# Designing a minibinder for heat stress transcription factor A-1a

The target is heat stress transcription factor A-1a from Brassicaceae.

Target sequence: MDGENNNHGATASIRNEVFEFLHKAYSMVNDPSTDSIISWGPNGNSFIVWNPLECCRNLLPRLLEINDFSIFQTYGFRKVESGRQFEFACIDFVRGQPQLLDKIVERYLKMLKDITAVDHFRNHTIPELRNLTVHRYNQDKNIENFQTGNNILNRVENLLSRWKMVVEPDGSNIFSLLHNFHLSSL

Starting binder sequence: SDEEEDARAFFASLSPEQQAALLRALRAADRFFIELGDAGDDTDADDERLFRALRRVAERELDR

Predicted starting complex, target first:
Amino acid sequence: MDGENNNHGATASIRNEVFEFLHKAYSMVNDPSTDSIISWGPNGNSFIVWNPLECCRNLLPRLLEINDFSIFQTYGFRKVESGRQFEFACIDFVRGQPQLLDKIVERYLKMLKDITAVDHFRNHTIPELRNLTVHRYNQDKNIENFQTGNNILNRVENLLSRWKMVVEPDGSNIFSLLHNFHLSSL
Amino acid sequence: SDEEEDARAFFASLSPEQQAALLRALRAADRFFIELGDAGDDTDADDERLFRALRRVAERELDR
Repeated sequence: MDGENNNHGATASIRNEVFEFLHKAYSMVNDPSTDSIISWGPNGNSFIVWNPLECCRNLLPRLLEINDFSIFQTYGFRKVESGRQFEFACIDFVRGQPQLLDKIVERYLKMLKDITAVDHFRNHTIPELRNLTVHRYNQDKNIENFQTGNNILNRVENLLSRWKMVVEPDGSNIFSLLHNFHLSSL
Repeated sequence: SDEEEDARAFFASLSPEQQAALLRALRAADRFFIELGDAGDDTDADDERLFRALRRVAERELDR
């Protein structure tokens, strides 16, 4: 099932915001007039920031209305470990293929939906199930069903807790960043 | 499989609202399963199999 919650308006607004950001970012990287500051890497599947100070002071505010590269990490860009200080890559951010940017948008929206669903299950559904498991035991006194149910709940809760602990390699908590921008709108 | 039978019994013990919430959470955690499978830990592999079995059971029962 697609879309369980009735927040289509907020999702559509977020989709447009991310879409416009990615296309502006693509145009900035692709523009030869800014190559001395920021340009494609040699394989066309990364970009290199040659002058981070000028980029953050002038290009990012003017072209993208941001002040640093943190929002890129939120949208799935990662630093490339190639020895270059400021090189970033994201799957589907590729020179000559701007149609692939839609895949980045949809992947981001799916991540927001997934985080919301997991948060709801952990914070609301699991407590409900624990209460009902006790209630059911009080009614039927079936100790084996009670113990089996609790064991499965504990394992599911532990797995979902570990899902949240899969954070960005730089130690940042992507869930916190998303709450500041888009999850608070949902 | 033994885990599918455990998953089926657990799922059947839930209310329809709980079944739907479980399926939403399991679908949302799909990325987590991929990373657990790469770890190779037997404990993680057992939990991953349970998670996948619960998802298969939930999808089968709620799509019908």

All structures and outcomes here come from computed predictions, not from measurements.

## Trial 1: A29->I + L36->F

The binder's A29 and L36 lie in helix 2. A29 only grazes target V118, L160 and W163, and L36 grazes target R162. The double mutant is predicted to bind more tightly and becomes the reference. In a shifted pose, I29 rests against target L160, and F36 against M111 and I174. Larger nonpolar side chains probably fill the space better, though neither mutation can be credited separately.

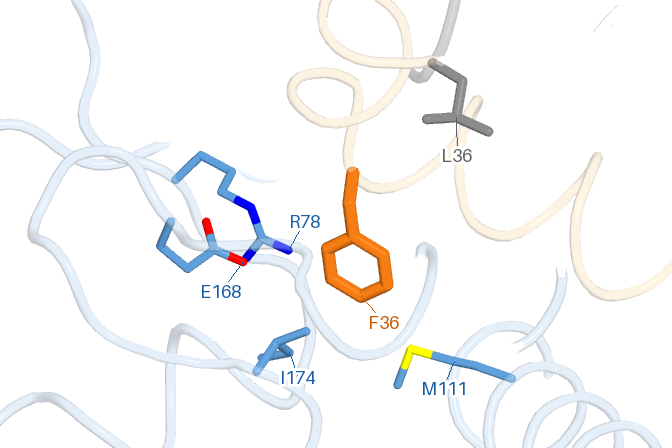
L36->F near target M111 and I174, with the old binder overlaid on the new pose (old side chain gray, new orange, target residues blue). Each close-up shows one of several predicted models, with close polar atoms joined by dashes; a bond that most other predictions lack is treated as absent in the text.

## Trial 2: F32->D

Binder F32, in helix 2, lies against target W163, V166 and I174. With aspartate here, predicted affinity decreases, and the reference stays. D32 finds no lasting partner and the pose moves. A short, charged side chain seems a poor substitute for a ring on this hydrophobic patch.

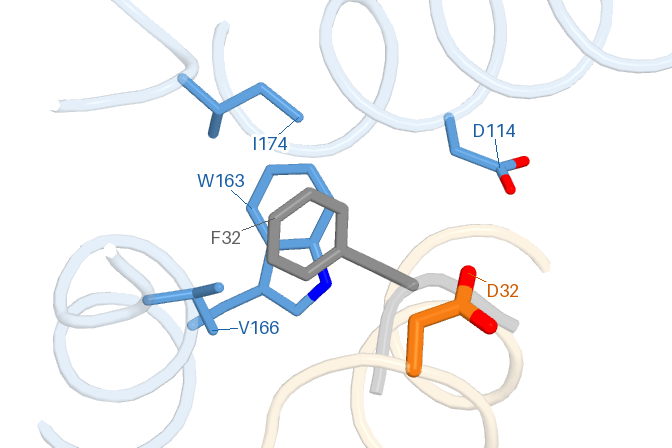
F32->D with target W163, V166 and I174.

## Trial 3: F10->H + F36->R

F10 in binder helix 1 contacts target L129, I152 and L153, while F36 in helix 2 contacts M111 and I174. The pair is predicted to be severely damaging and is dropped. The variant cannot be placed reliably on the target. Both mutations bring polar groups to nonpolar surfaces, so either or both could be responsible.

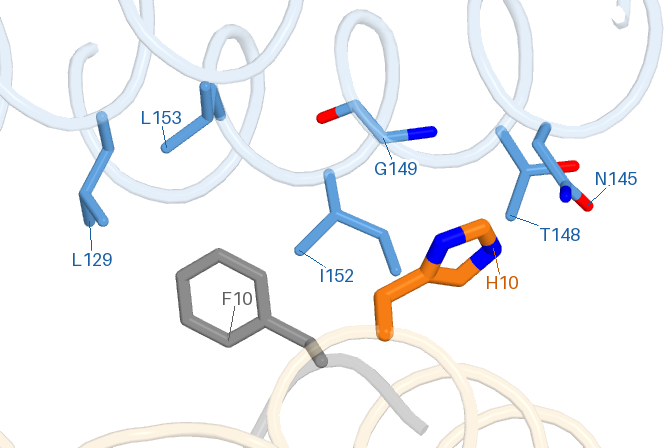
F10->H near target L129, I152 and L153, with the variant overlaid on the earlier pose.

## Trial 4: R31->K

Binder R31, in helix 2, forms a salt bridge with target D114 and leans on the similarly charged K110. Lysine is predicted to be tolerated, with no real gain, so the reference keeps arginine. K31 preserves the bridge and remains near K110, suggesting that either positive side chain can serve.

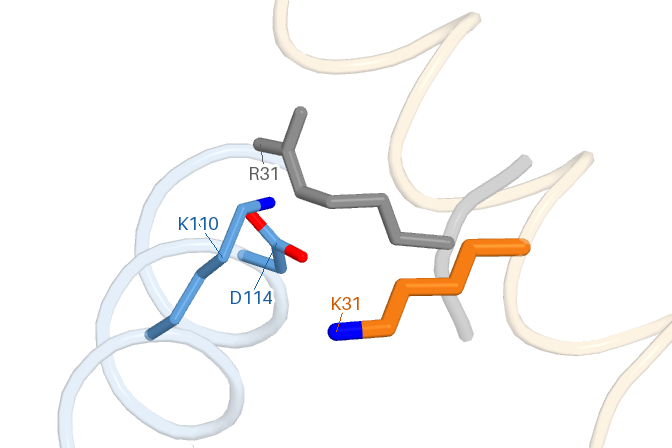
R31->K with target K110 and D114.

## Trial 5: E3->I

Early in binder helix 1, E3 pairs with target R155. The isoleucine variant is predicted to bind more weakly and is set aside. I3 makes no persistent target contact, and losing the salt bridge is the likely cost.

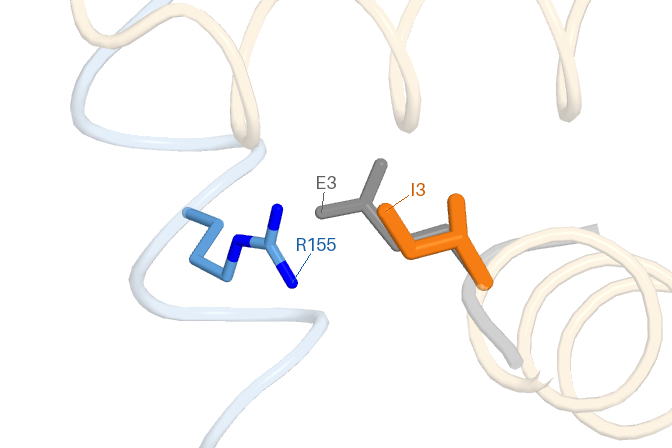
E3->I with target R155.

## Trial 6: Q18->N + L50->D

Q18 in binder helix 2 touches target T125 and L129, and L50 in helix 3 lies along target R155. Together the mutations are expected to reduce affinity, and neither is kept. No dependable pose emerges. Asparagine has less reach and aspartate gives up nonpolar surface, but their effects cannot be separated.

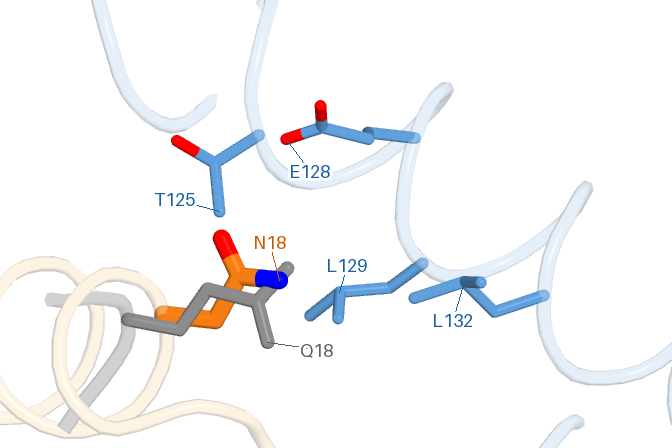
Q18->N with target T125, E128, L129 and L132.

## Trial 7: R31->Y

Tyrosine replaces the binder arginine that bridges to target D114 beside K110. Predicted affinity decreases, and R31 stays. Y31 meets target M111, but the bridge to D114 is gone, as is the one between binder E3 and target R155. Since lysine is tolerated, positive charge appears to be what matters here.

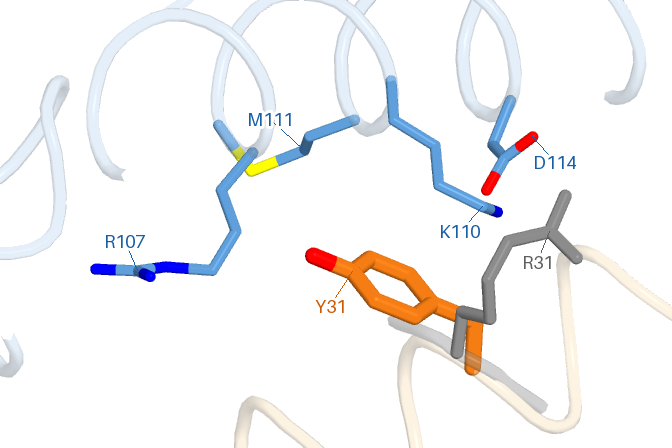
R31->Y with target K110, M111 and D114.

## Trial 8: D6->Y

D6, in binder helix 1, only brushes target T148 and I152. The mutation is predicted to be damaging and is not adopted. Y6 nevertheless hydrogen-bonds to target N151 and packs against I152. These added contacts leave the result unexplained.

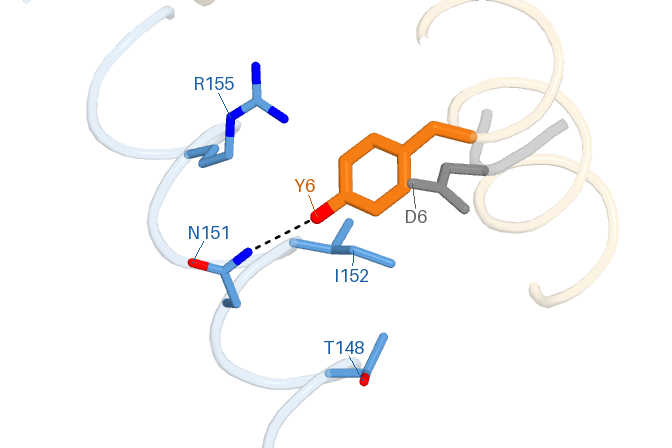
D6->Y with target T148, N151 and I152.

## Trial 9: L54->F

Binder L54, in helix 3, makes only glancing contact with target V156. Phenylalanine is expected to reduce affinity, so leucine remains. The binder's placement becomes uncertain. The ring may fit poorly among the binder's own helices, although the target contacts cannot establish this.

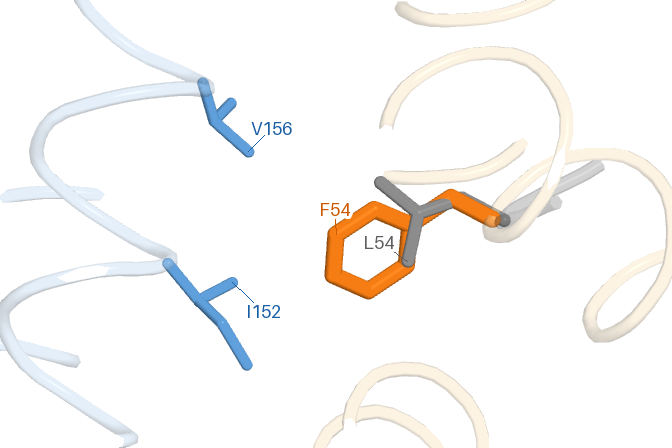
L54->F with target I152 and V156.

## Trial 10: A25->E

A25 in binder helix 2 nestles against target V118 and F121. The glutamate variant is predicted to bind more weakly and is discarded. It has no reliable pose, plausibly because a long, charged side chain would have to shed water between nonpolar neighbors.

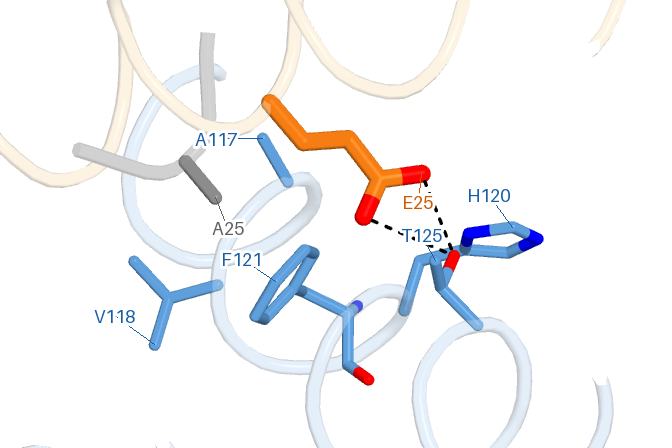
A25->E with target A117, V118 and F121.

## Trial 11: L14->N

L14, in the loop after binder helix 1, contacts target L129. Predicted affinity falls with asparagine, leaving the reference unchanged. N14 still reaches L129, but an amide is probably a poorer partner for it than a hydrocarbon. Farther away, binder F33 loses contact with target W163.

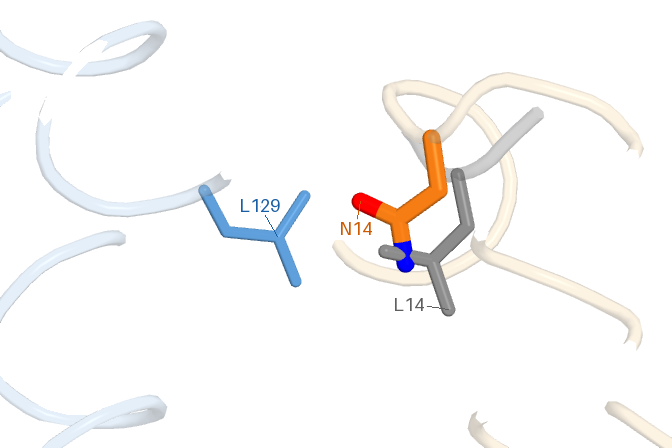
L14->N with target L129.

## Trial 12: L54->I

Isoleucine replaces the helix 3 leucine that skims target V156. This is predicted to be damaging, and L54 is retained. As with phenylalanine, no trustworthy pose results. Both substitutes are hydrophobic, so leucine's particular shape may matter, perhaps for the binder's own fold.

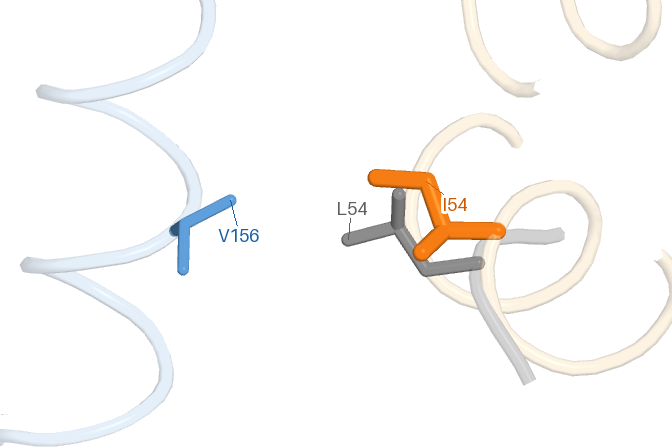
L54->I with target V156.

## Trial 13: F10->L

Here binder F10, which sits against target L129, I152 and L153, changes on its own. The variant is predicted to bind far more weakly and is rejected. Its position on the target is unresolved. Leucine is nonpolar too, so the site seems to need phenylalanine's size and flat shape. Losing F10 could therefore also account for trial 3.

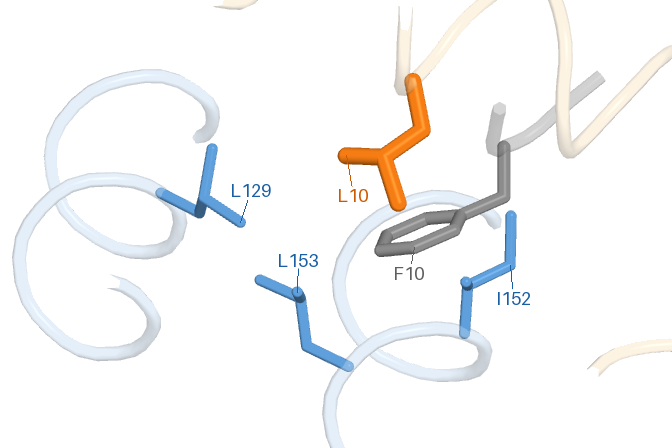
F10->L with target L129, I152 and L153.

## Trial 14: A25->V

Valine replaces the helix 2 alanine facing target V118 and F121. The mutation is expected to enhance affinity and joins I29 and F36 in the reference. V25 keeps the same partners and probably fills the gap more fully. Set beside the glutamate result, this suggests room for modest growth if the side chain stays nonpolar.

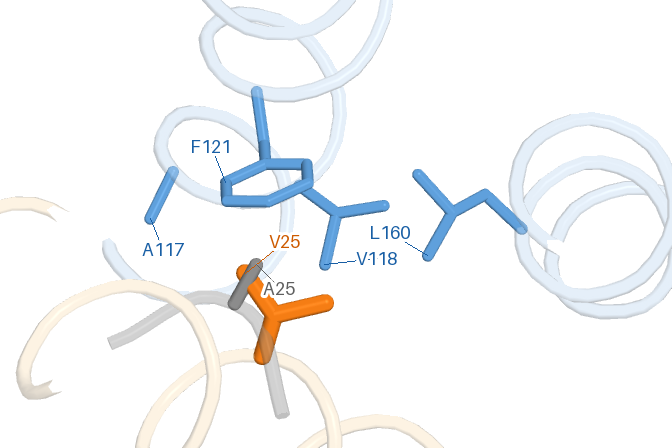
A25->V with target V118, F121 and L160.

## Trial 15: S13->F + F32->H

S13 in binder helix 1 lightly touches target R136, and F32 in helix 2 now rests on target W163. Predicted affinity is essentially unchanged, and the pair is not carried forward. F13 spreads over target L129, L132, T133 and R136, while H32 contacts W163, V166 and V167. Unlike aspartate, histidine keeps a ring against W163, but a gain from one mutation could be masking a loss from the other.

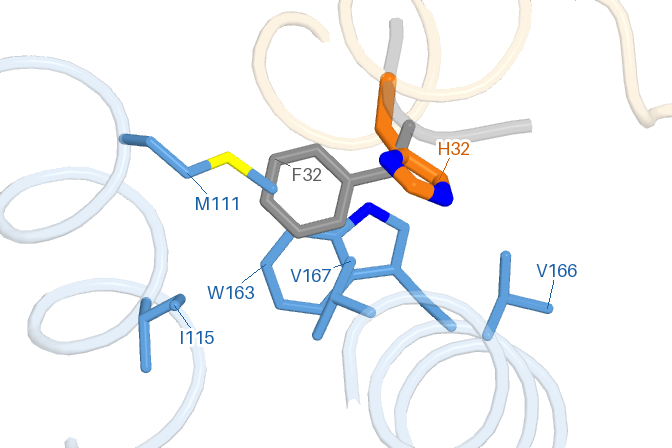
F32->H with target W163, V166 and V167.

## Trial 16: R24->Y

R24, in binder helix 2, has no stable contact with the target. With tyrosine, predicted affinity increases greatly, and this variant becomes the reference. Y24 hydrogen-bonds to target K110 and D114 and packs against K113, D114 and A117. Its ring and hydroxyl probably suit this partly polar surface, and removing a positive charge near the target's lysines may also help.

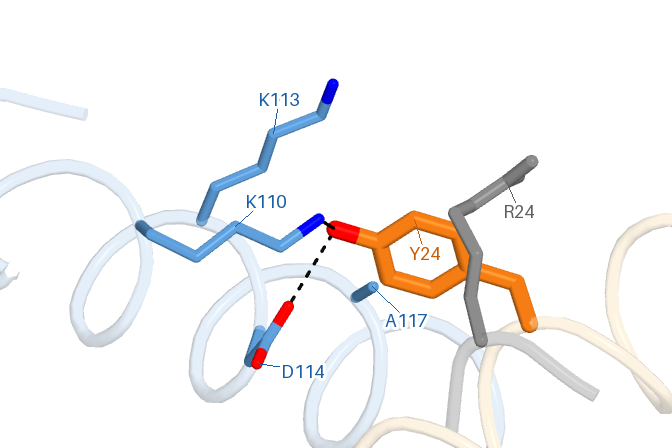
R24->Y with target K110, K113, D114 and A117.

## Trial 17: F36->E

In the current reference, F36 of binder helix 2 rests on target M111. Glutamate is predicted to be damaging, so F36 stays. E36 leaves M111 and merely grazes target V166. The likely cause is lost hydrophobic packing, which may also have contributed when arginine occupied this position in trial 3.

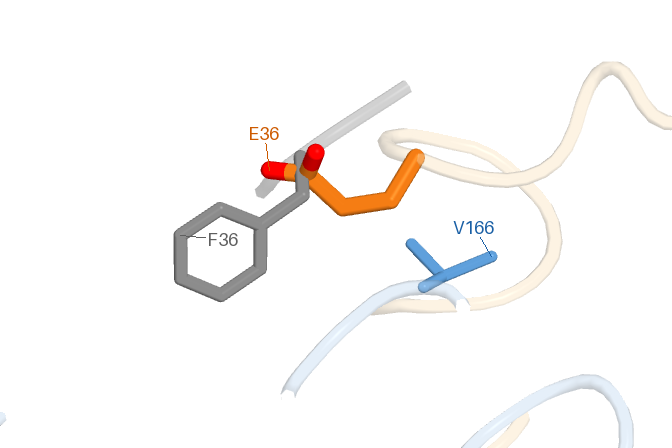
F36->E near target V166, with the old binder overlaid on the new pose.

## The resulting design

The best design carries R24->Y + A25->V + A29->I + L36->F. It is predicted to bind much more tightly than the starting binder, and its interface is modelled with confidence.

Final binder sequence: SDEEEDARAFFASLSPEQQAALLYVLRAIDRFFIEFGDAGDDTDADDERLFRALRRVAERELDR

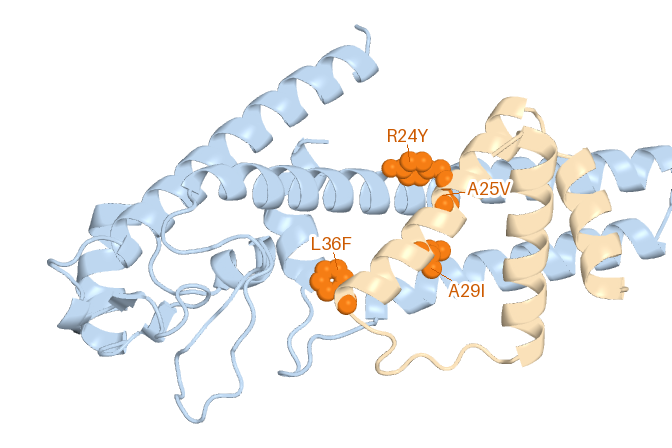
The final complex, with the target pale blue, the binder pale orange and side chains that differ from the start as orange spheres.

## What this target wants from a binder

The predictions favor a nonpolar face along binder helix 2. Position 25 suits a compact hydrophobic residue, valine, against target V118 and F121. I29 covers target L159, L160 and W163, the rings of F32 and F33 meet W163 and V166, and F36 meets M111. Binder F10 supplies an aromatic anchor on target I152 and L153 that leucine cannot replace. Binder L14 contacts target L129, while L50 and F51 extend the packing across I152, R155, V156 and L159.

At the polar margins, the predictions favor tyrosine at binder position 24, the mutation behind the largest predicted gain, bonding to target K110 and D114. They also favor arginine or lysine at 31 for target D114, and an acidic residue at 3 for target R155.

They argue against acidic side chains at binder positions 25, 32 and 36, asparagine at 14, tyrosine at 6 or 31, and exchanging L54 for isoleucine or phenylalanine. Added contacts alone do not ensure higher predicted affinity, and even a residue that hardly meets the target can be difficult to replace.